A nanobody against a DUF1653 protein

The starting design is a nanobody modelled with all three of its binding loops, CDR1 to CDR3, against a patch of strands and loops on a DUF1653 domain-containing protein from Bacillota. Every structure and outcome here is computed, and nothing has been measured.

Target: MDRELPRQDEIWRHFKNKLYRIVAIAQHTETGEQLVVYQAMYGDGGTYARPLDMFMSEVDRDKYPEVEQEYRFVRVE

Starting design: QLQLVESGGGLVQAGGSMRLSCAASRNVRRVELGWHRQAPGKQRELVAKILLGVPEYADSVKGRFTISRDNTKNTVYLQMNSLKVEDTAVYYCAAKDWRDRQSYWGQGTQVTVSS

Folding the sequences together gives this model.
Amino acid sequence: MDRELPRQDEIWRHFKNKLYRIVAIAQHTETGEQLVVYQAMYGDGGTYARPLDMFMSEVDRDKYPEVEQEYRFVRVE
Amino acid sequence: QLQLVESGGGLVQAGGSMRLSCAASRNVRRVELGWHRQAPGKQRELVAKILLGVPEYADSVKGRFTISRDNTKNTVYLQMNSLKVEDTAVYYCAAKDWRDRQSYWGQGTQVTVSS
């Protein structure tokens, strides 16, 4: 089930109700791995990178059985 | 430049309700909007904030206060129910634009809860 990839300036919500702005999808020059670069819209506004497959992955239902959101991150804007 | 103008404050009896409004001078669809308060002799504290339908509340107001917004009017609201004397404070509208990390504040509106 392919979802559309994150695009720059979209707003995505983590299943813990935290919001992030997509900065870019970057390619790691040493490994070739694609990384989603995103900025927290809370706290100190830190910038993070996560492998694309991990960013697009489903919520672990064994660890978080009450979470309604299917995926760890979903686009909201 | 973002200007914020609060309204709706005043005097209210304990157990009563009051609604605060804050109008923004430009589009705030993707801007975090919220309310802080400062009681005499205390530090300013977060009351509630909201961004893209995701609200957050201070523990002291959960279940009594509701934050909402009307993006067509660029306005954020704070519905305050079951008011207590301890809610007496100056209430400030606040905005934060996470793209440039700029924060903006209103001038404040007094809320006084009498027993």

Numbering runs sequentially along each chain and follows no antibody scheme. In the binder's CDR1, Arg29 and Arg30 form salt bridges with the target's Glu77 and Asp9, respectively. In CDR2, Leu51, Leu52 and Val54 cover a largely hydrophobic surface around the target's Ile11, Leu19 and Met41. In CDR3, Trp98 and Arg101 meet the target loop from Met41 to Gly45. Each candidate makes its mutations in the running best binder, initially this design, and is compared with it.

What does L52Y do, putting an aromatic ring where leucine rests against the target's Ile11, Leu19 and Glu77? The candidate ranks about level and is not kept. Tyr52 touches the same residues, so there seems to be room for a ring, although the binder's Arg30 loses its contacts with the target's Asp9 and Ile11.

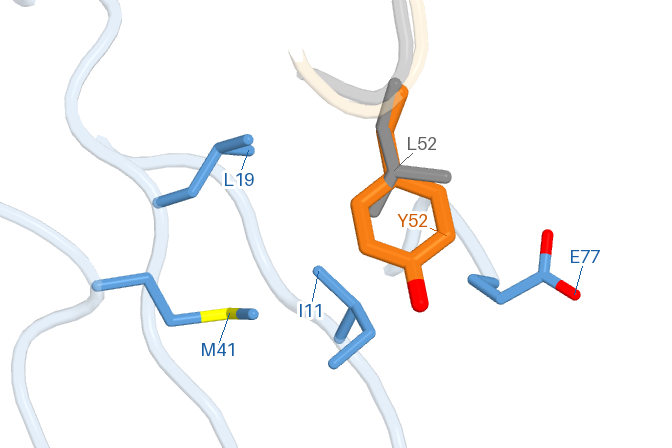
L52Y, with the old side chain in gray, the new one in orange, and target residues Ile11, Leu19, Met41 and Glu77 in blue. Only one of the repeated predictions is pictured each time, with dashes for its possible hydrogen bonds; only those that persist from model to model count as bonds in the text.

The binder's Arg29 pairs with the target's Glu77, so how does R29N fare? It ranks lower, and the prediction cannot place the binder reliably. Asparagine is shorter and neutral, which makes the missing salt bridge a likely cause.

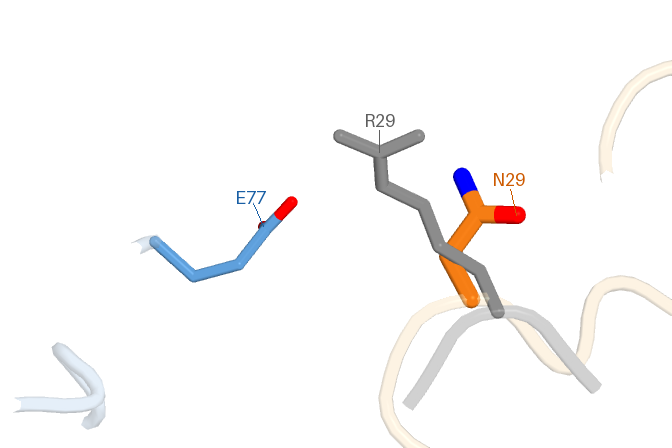
R29N beside the target's Glu77.

What about E32R, a charge reversal at a CDR1 residue that only grazes the target's Met41? This candidate comes out far behind, with no dependable binding pose. A long, positive side chain may be hard to accommodate here, even though the original contact is faint.

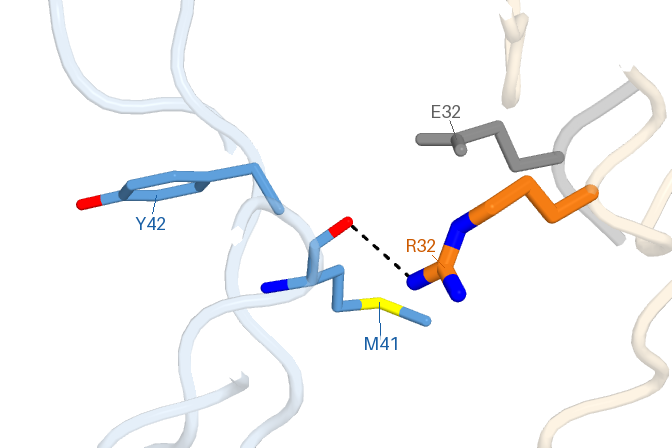
E32R with the target's Met41 and Tyr42.

The binder's Arg101 lies against the target's Gly45 and hydrogen bonds to its backbone. What follows from R101Q? The ranking hardly moves, and arginine stays. Gln101 merely brushes the target's Gln39 and Gly45, suggesting that the arginine's contacts contribute little.

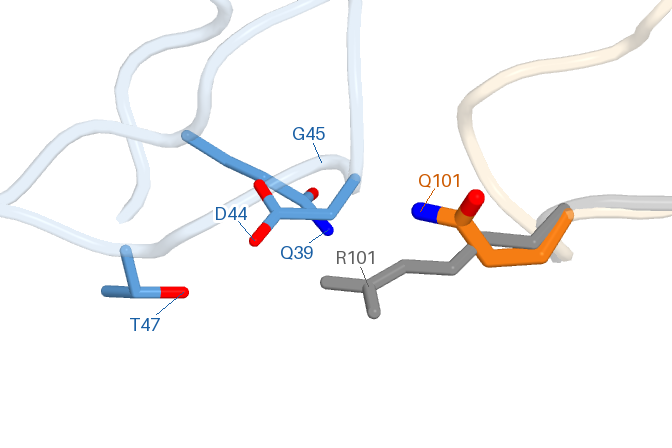
R101Q near the target's Gln39, Asp44, Gly45 and Thr47.

How does L52H+W98S compare? Leu52 sits on the target's Ile11, Leu19 and Glu77, while Trp98 covers its Met41, Tyr42, Gly43 and Gly45 and hydrogen bonds to the Met41 backbone. The pair ranks far lower, and its placement is uncertain. Both mutations trade hydrophobic surface for polarity, which probably costs packing, but their effects cannot be separated.

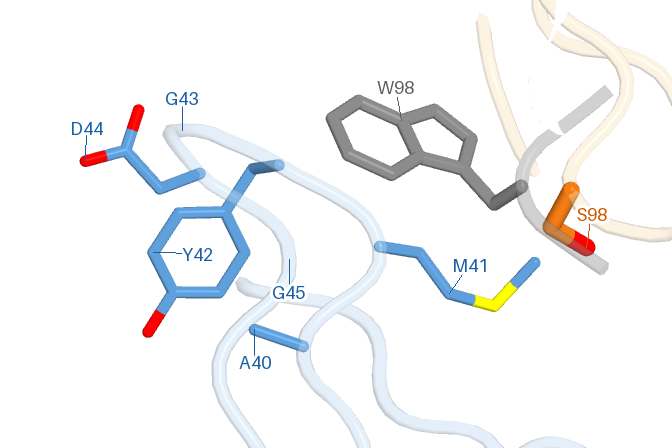
W98S, laid onto the earlier design's pose, against target residues Ala40 to Gly45.

Where does R29K+R30H land? Arg29 pairs with the target's Glu77, and Arg30 holds both the side chain and backbone of the target's Asp9 while touching Ile11 and Glu77. The candidate comes out behind, without a trustworthy pose. Lysine keeps its charge with less reach and histidine is mostly neutral, so either could disturb the pairing with these acids.

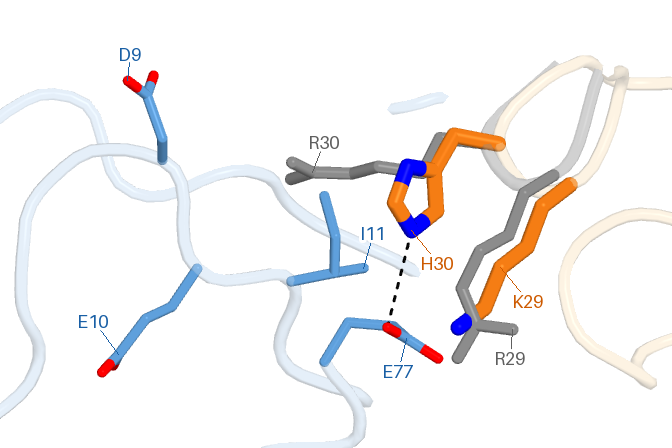
R29K+R30H with the target's Asp9, Glu10, Ile11 and Glu77.

What happens with E32T, which puts a small polar residue where glutamate skims the target's Met41? The result is roughly a tie, and the running best is unchanged. Thr32 skims Met41 too, while the binder's Arg101 stops resting on the target's Gly45. The negative charge at position 32 appears dispensable.

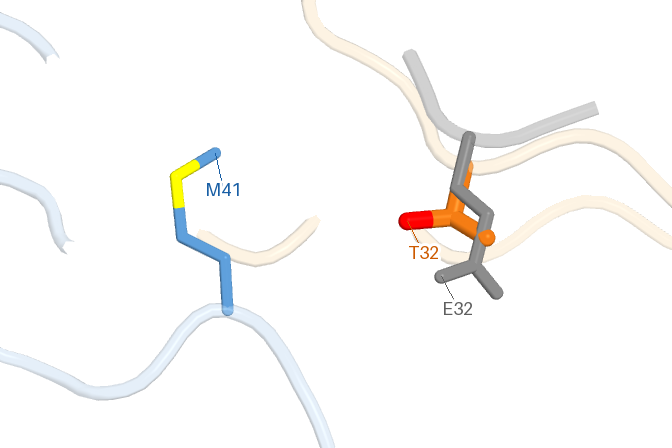
E32T next to the target's Met41.

And E32M, which offers a flexible hydrophobic chain for that same light contact with the target's Met41? It ranks lower, with no clear placement. Since threonine also removes the charge, methionine's length or lack of polarity is the likelier problem.

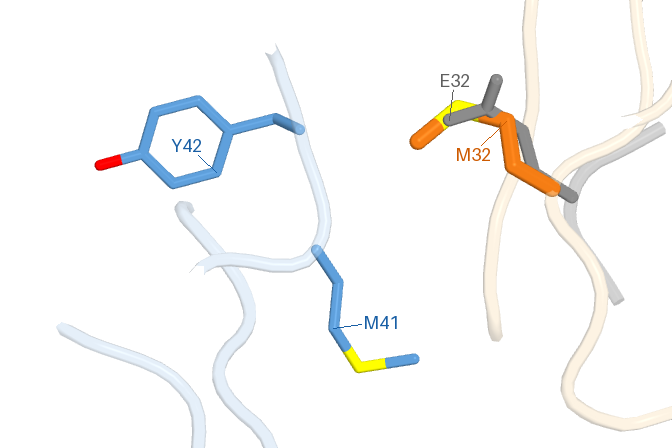
E32M alongside the target's Met41 and Tyr42.

R29G removes the side chain that reaches the target's Glu77. How does the prediction respond? The candidate falls behind, and its pose is unresolved. Glycine may loosen the loop, but the loss it shares with asparagine is the salt bridge, which strengthens that explanation.

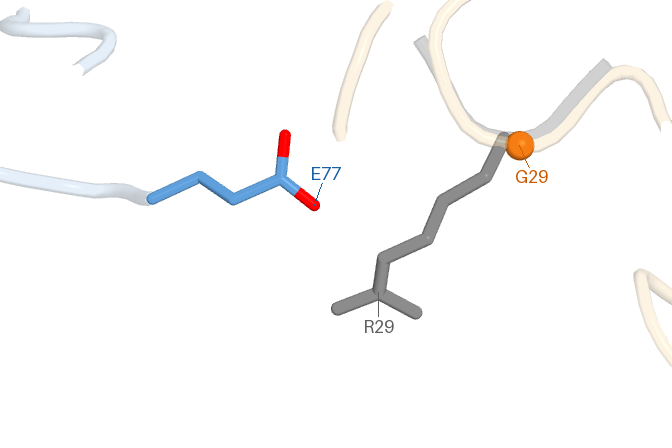
R29G and the target's Glu77.

What comes of W98R+R99S, replacing the tryptophan on the target's Met41 loop and an arginine in slight contact with the target's Asp9 and Arg21? It ranks lower, leaving no reliable contacts to read. Arginine may be a poor substitute for a broad ring, though the serine could also contribute.

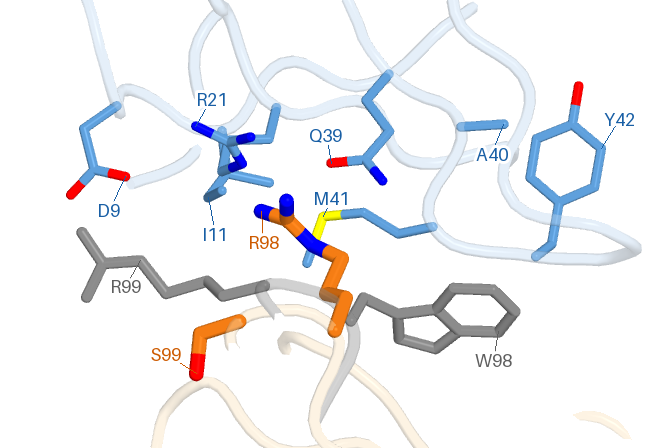
W98R+R99S, laid onto the earlier design's pose, with target residues including Asp9, Arg21, Met41 and Tyr42.

The binder's Arg30 bonds with the target's Asp9 and leans on Ile11 and Glu77. What does R30K, which preserves the charge, do? It comes out behind, and the binder has no settled position. Charge alone seems insufficient, perhaps because arginine's flat guanidinium group can hydrogen bond in several directions and pack as well.

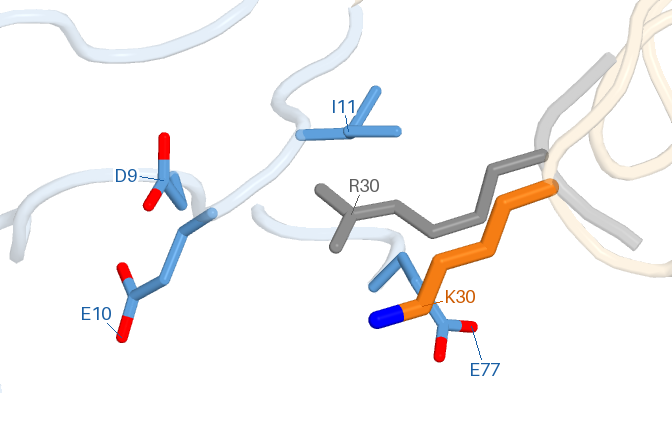
R30K among the target's Asp9, Glu10, Ile11 and Glu77.

How about L51Y, at the leucine nestled against the target's Leu19 and Met41? This one ranks far lower and cannot be placed with confidence. The larger, rigid ring probably crowds the site. The same substitution makes little difference at position 52, so neighboring leucines need not share a tolerance.

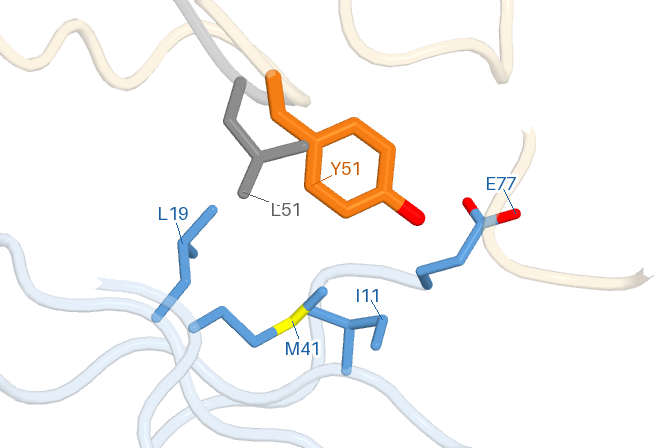
L51Y with the target's Ile11, Leu19, Met41 and Glu77.

What does E32I bring, with a branched hydrophobic residue in place of the glutamate at the edge of the target's Met41? The candidate comes out behind, its pose uncertain. Isoleucine branches like threonine but is larger and has no hydroxyl. Taken together, the variants suggest that position 32 suits a small polar or acidic residue better than a hydrophobic or positive one.

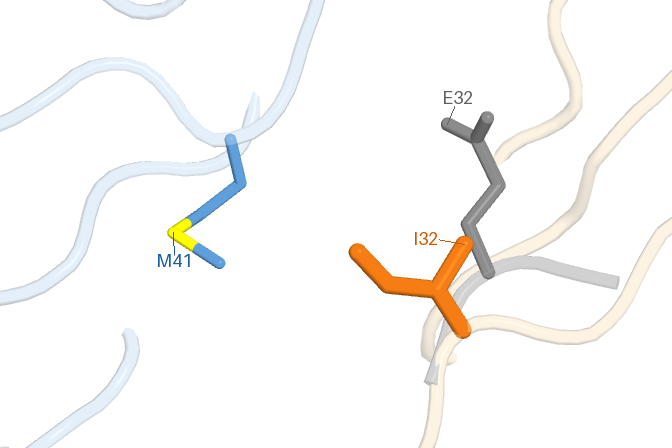
E32I beside the target's Met41.

The binder's Asp100, in CDR3, makes no lasting contact with the target. What is the effect of D100A? It ranks higher and becomes the running best. Ala100 has no steady partner either, and the binder's Arg101 loses its packing against the target's Gly45, so the contacts do not explain the gain. A change in the loop's shape or charge is one possibility.

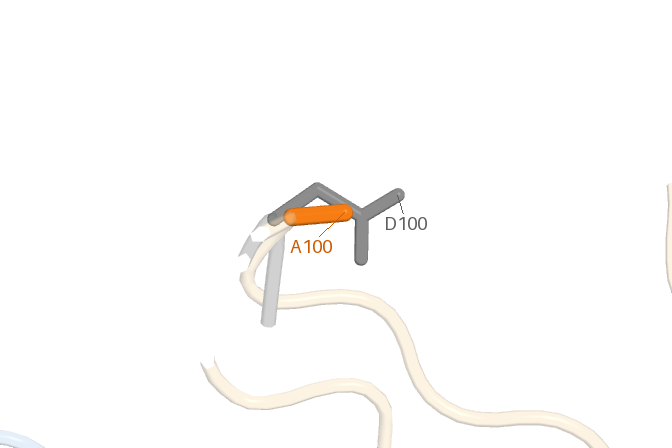
D100A, with no target residue close enough to be drawn.

In this running best, Trp98 covers the target's Met41 loop and makes a backbone hydrogen bond to its Gln39, while Arg99 forms a salt bridge with the target's Asp9 and lies against the like-charged Arg21. How does W98Y+R99H fare? It ranks lower. Tyr98 keeps the Gln39 bond and touches Met41 and Tyr42, but loses the glycine contacts and the bond to the Met41 backbone. His99 touches Arg21 without bridging to Asp9. Elsewhere, the binder's Arg30 trades packing for a salt bridge at the target's Glu77, and CDR2 loses packing against Glu77 and Leu19. Either mutation could account for the drop.

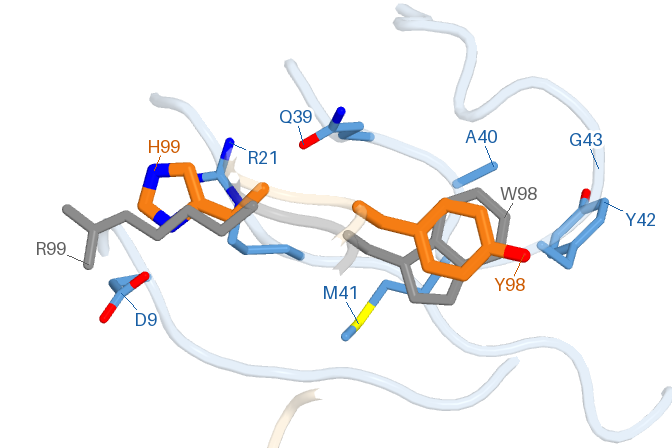
W98Y+R99H with the target's Asp9, Arg21 and Gln39 to Gly43.

What does W98L do on its own, exchanging the ring on the target's Met41, Tyr42, Gly43 and Gly45 for an aliphatic side chain? It comes out far behind in the prediction, with no credible pose. Hydrophobicity is apparently not enough. Glycines leave the backbone exposed, and a flat ring probably covers it better than a branched chain can.

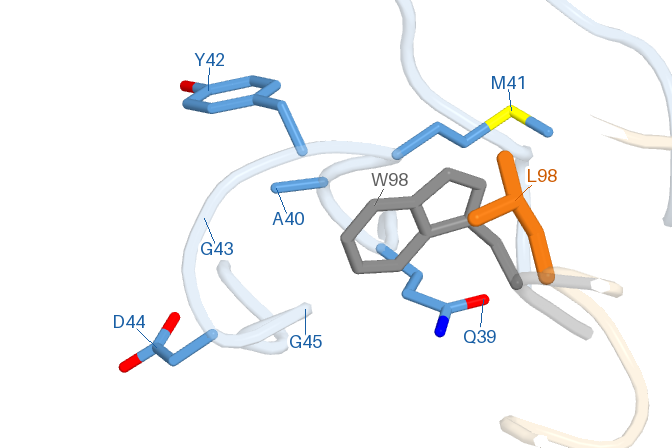
W98L, laid onto the earlier design's pose, against target residues Gln39 to Gly45.

Where does R30P+V54I rank? Here Arg30 hydrogen bonds to the backbone of the target's Asp9 and touches Ile11 and Glu77, while Val54 rests on the target's Asn17 and Leu19. The candidate ranks lower. Pro30 meets the target's Ile11 and Met41 but leaves Asp9 and Glu77, Ile54 retains only Leu19, and the binder's Trp98 loses the target's Gly43. Harm from losing arginine would fit the R30K result, but neither mutation is tested alone.

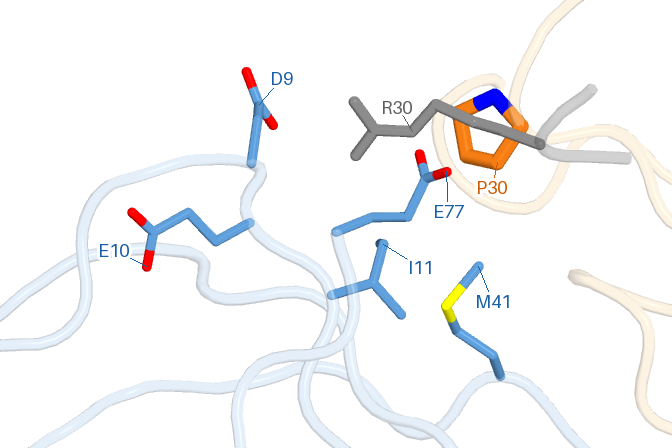
R30P with the target's Asp9, Glu10, Ile11, Met41 and Glu77.

What about R99K, at the arginine that pairs with the target's Asp9 while lying against its Arg21? The candidate comes out ahead, and the mutation joins D100A in the running best. Lys99 keeps the salt bridge and packs against both Asp9 and Arg21. Its smaller charged tip may fit more easily between an acid and a base, though Arg21 remains close.

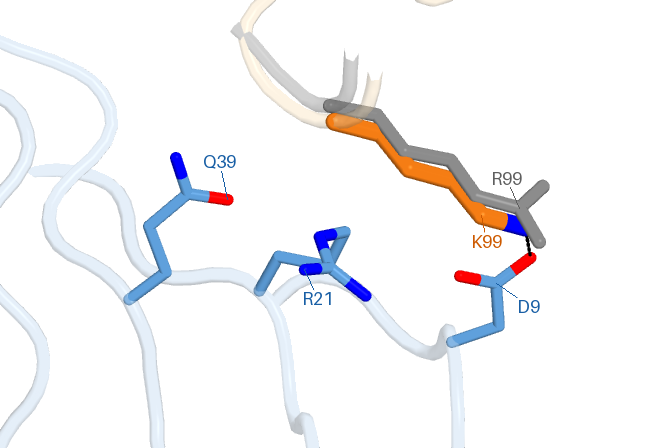
R99K near the target's Asp9, Arg21 and Gln39.

How does P55I+W98Y compare, changing a CDR2 proline with no stable target contact and the tryptophan that covers the target's Met41 loop and bonds to Gln39 and Met41? It ranks higher, and both mutations are kept. Ile55 finds no steady partner. Tyr98 retains the backbone bond to Gln39 and lies on Met41, Tyr42 and Gly45, giving up Gly43 and the Met41 hydrogen bond. The binder's Lys96 now bonds to the target's Gly43 backbone, its Arg30 gains a salt bridge with Glu77, and its Val54 gains contact with Asn17. These additions may explain the rise, but neither mutation can take the credit alone. W98Y comes out behind when paired with R99H, so its context evidently matters.

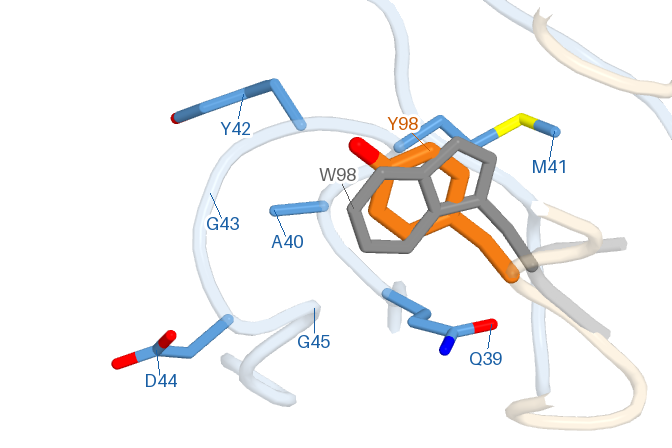
W98Y against target residues Gln39 to Gly45.

The best design overall carries P55I+W98Y+R99K+D100A. It ranks far higher than the start, and its interface is predicted with confidence.

Final design: QLQLVESGGGLVQAGGSMRLSCAASRNVRRVELGWHRQAPGKQRELVAKILLGVIEYADSVKGRFTISRDNTKNTVYLQMNSLKVEDTAVYYCAAKDYKARQSYWGQGTQVTVSS

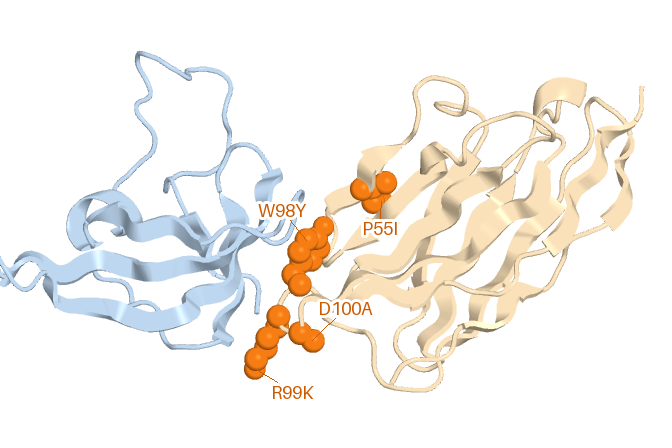
The whole final complex, with the target in pale blue, the binder in pale orange and the side chains that differ from the start as orange spheres.

So what does this target want from a binder? The predictions favor arginines at binder positions 29 and 30, facing the target's Glu77 and Asp9. Over the target's Ile11, Leu19 and Met41 they favor a hydrophobic CDR2, with leucine at 51, leucine or tyrosine at 52, and valine retained at 54. In CDR3 they favor an aromatic ring at 98 against the target's glycine-rich loop, and lysine at 99 between the target's Asp9 and Arg21. Alanine is preferred to aspartate at 100 for reasons the contacts do not reveal, while isoleucine at 55 is supported only together with tyrosine at 98.

The predictions argue against short neutral residues at binder position 29, even lysine at 30, tyrosine at 51, nonaromatic residues at 98, and hydrophobic residues or arginine at 32. They favor side chains that match the target in shape as well as in charge or hydrophobicity.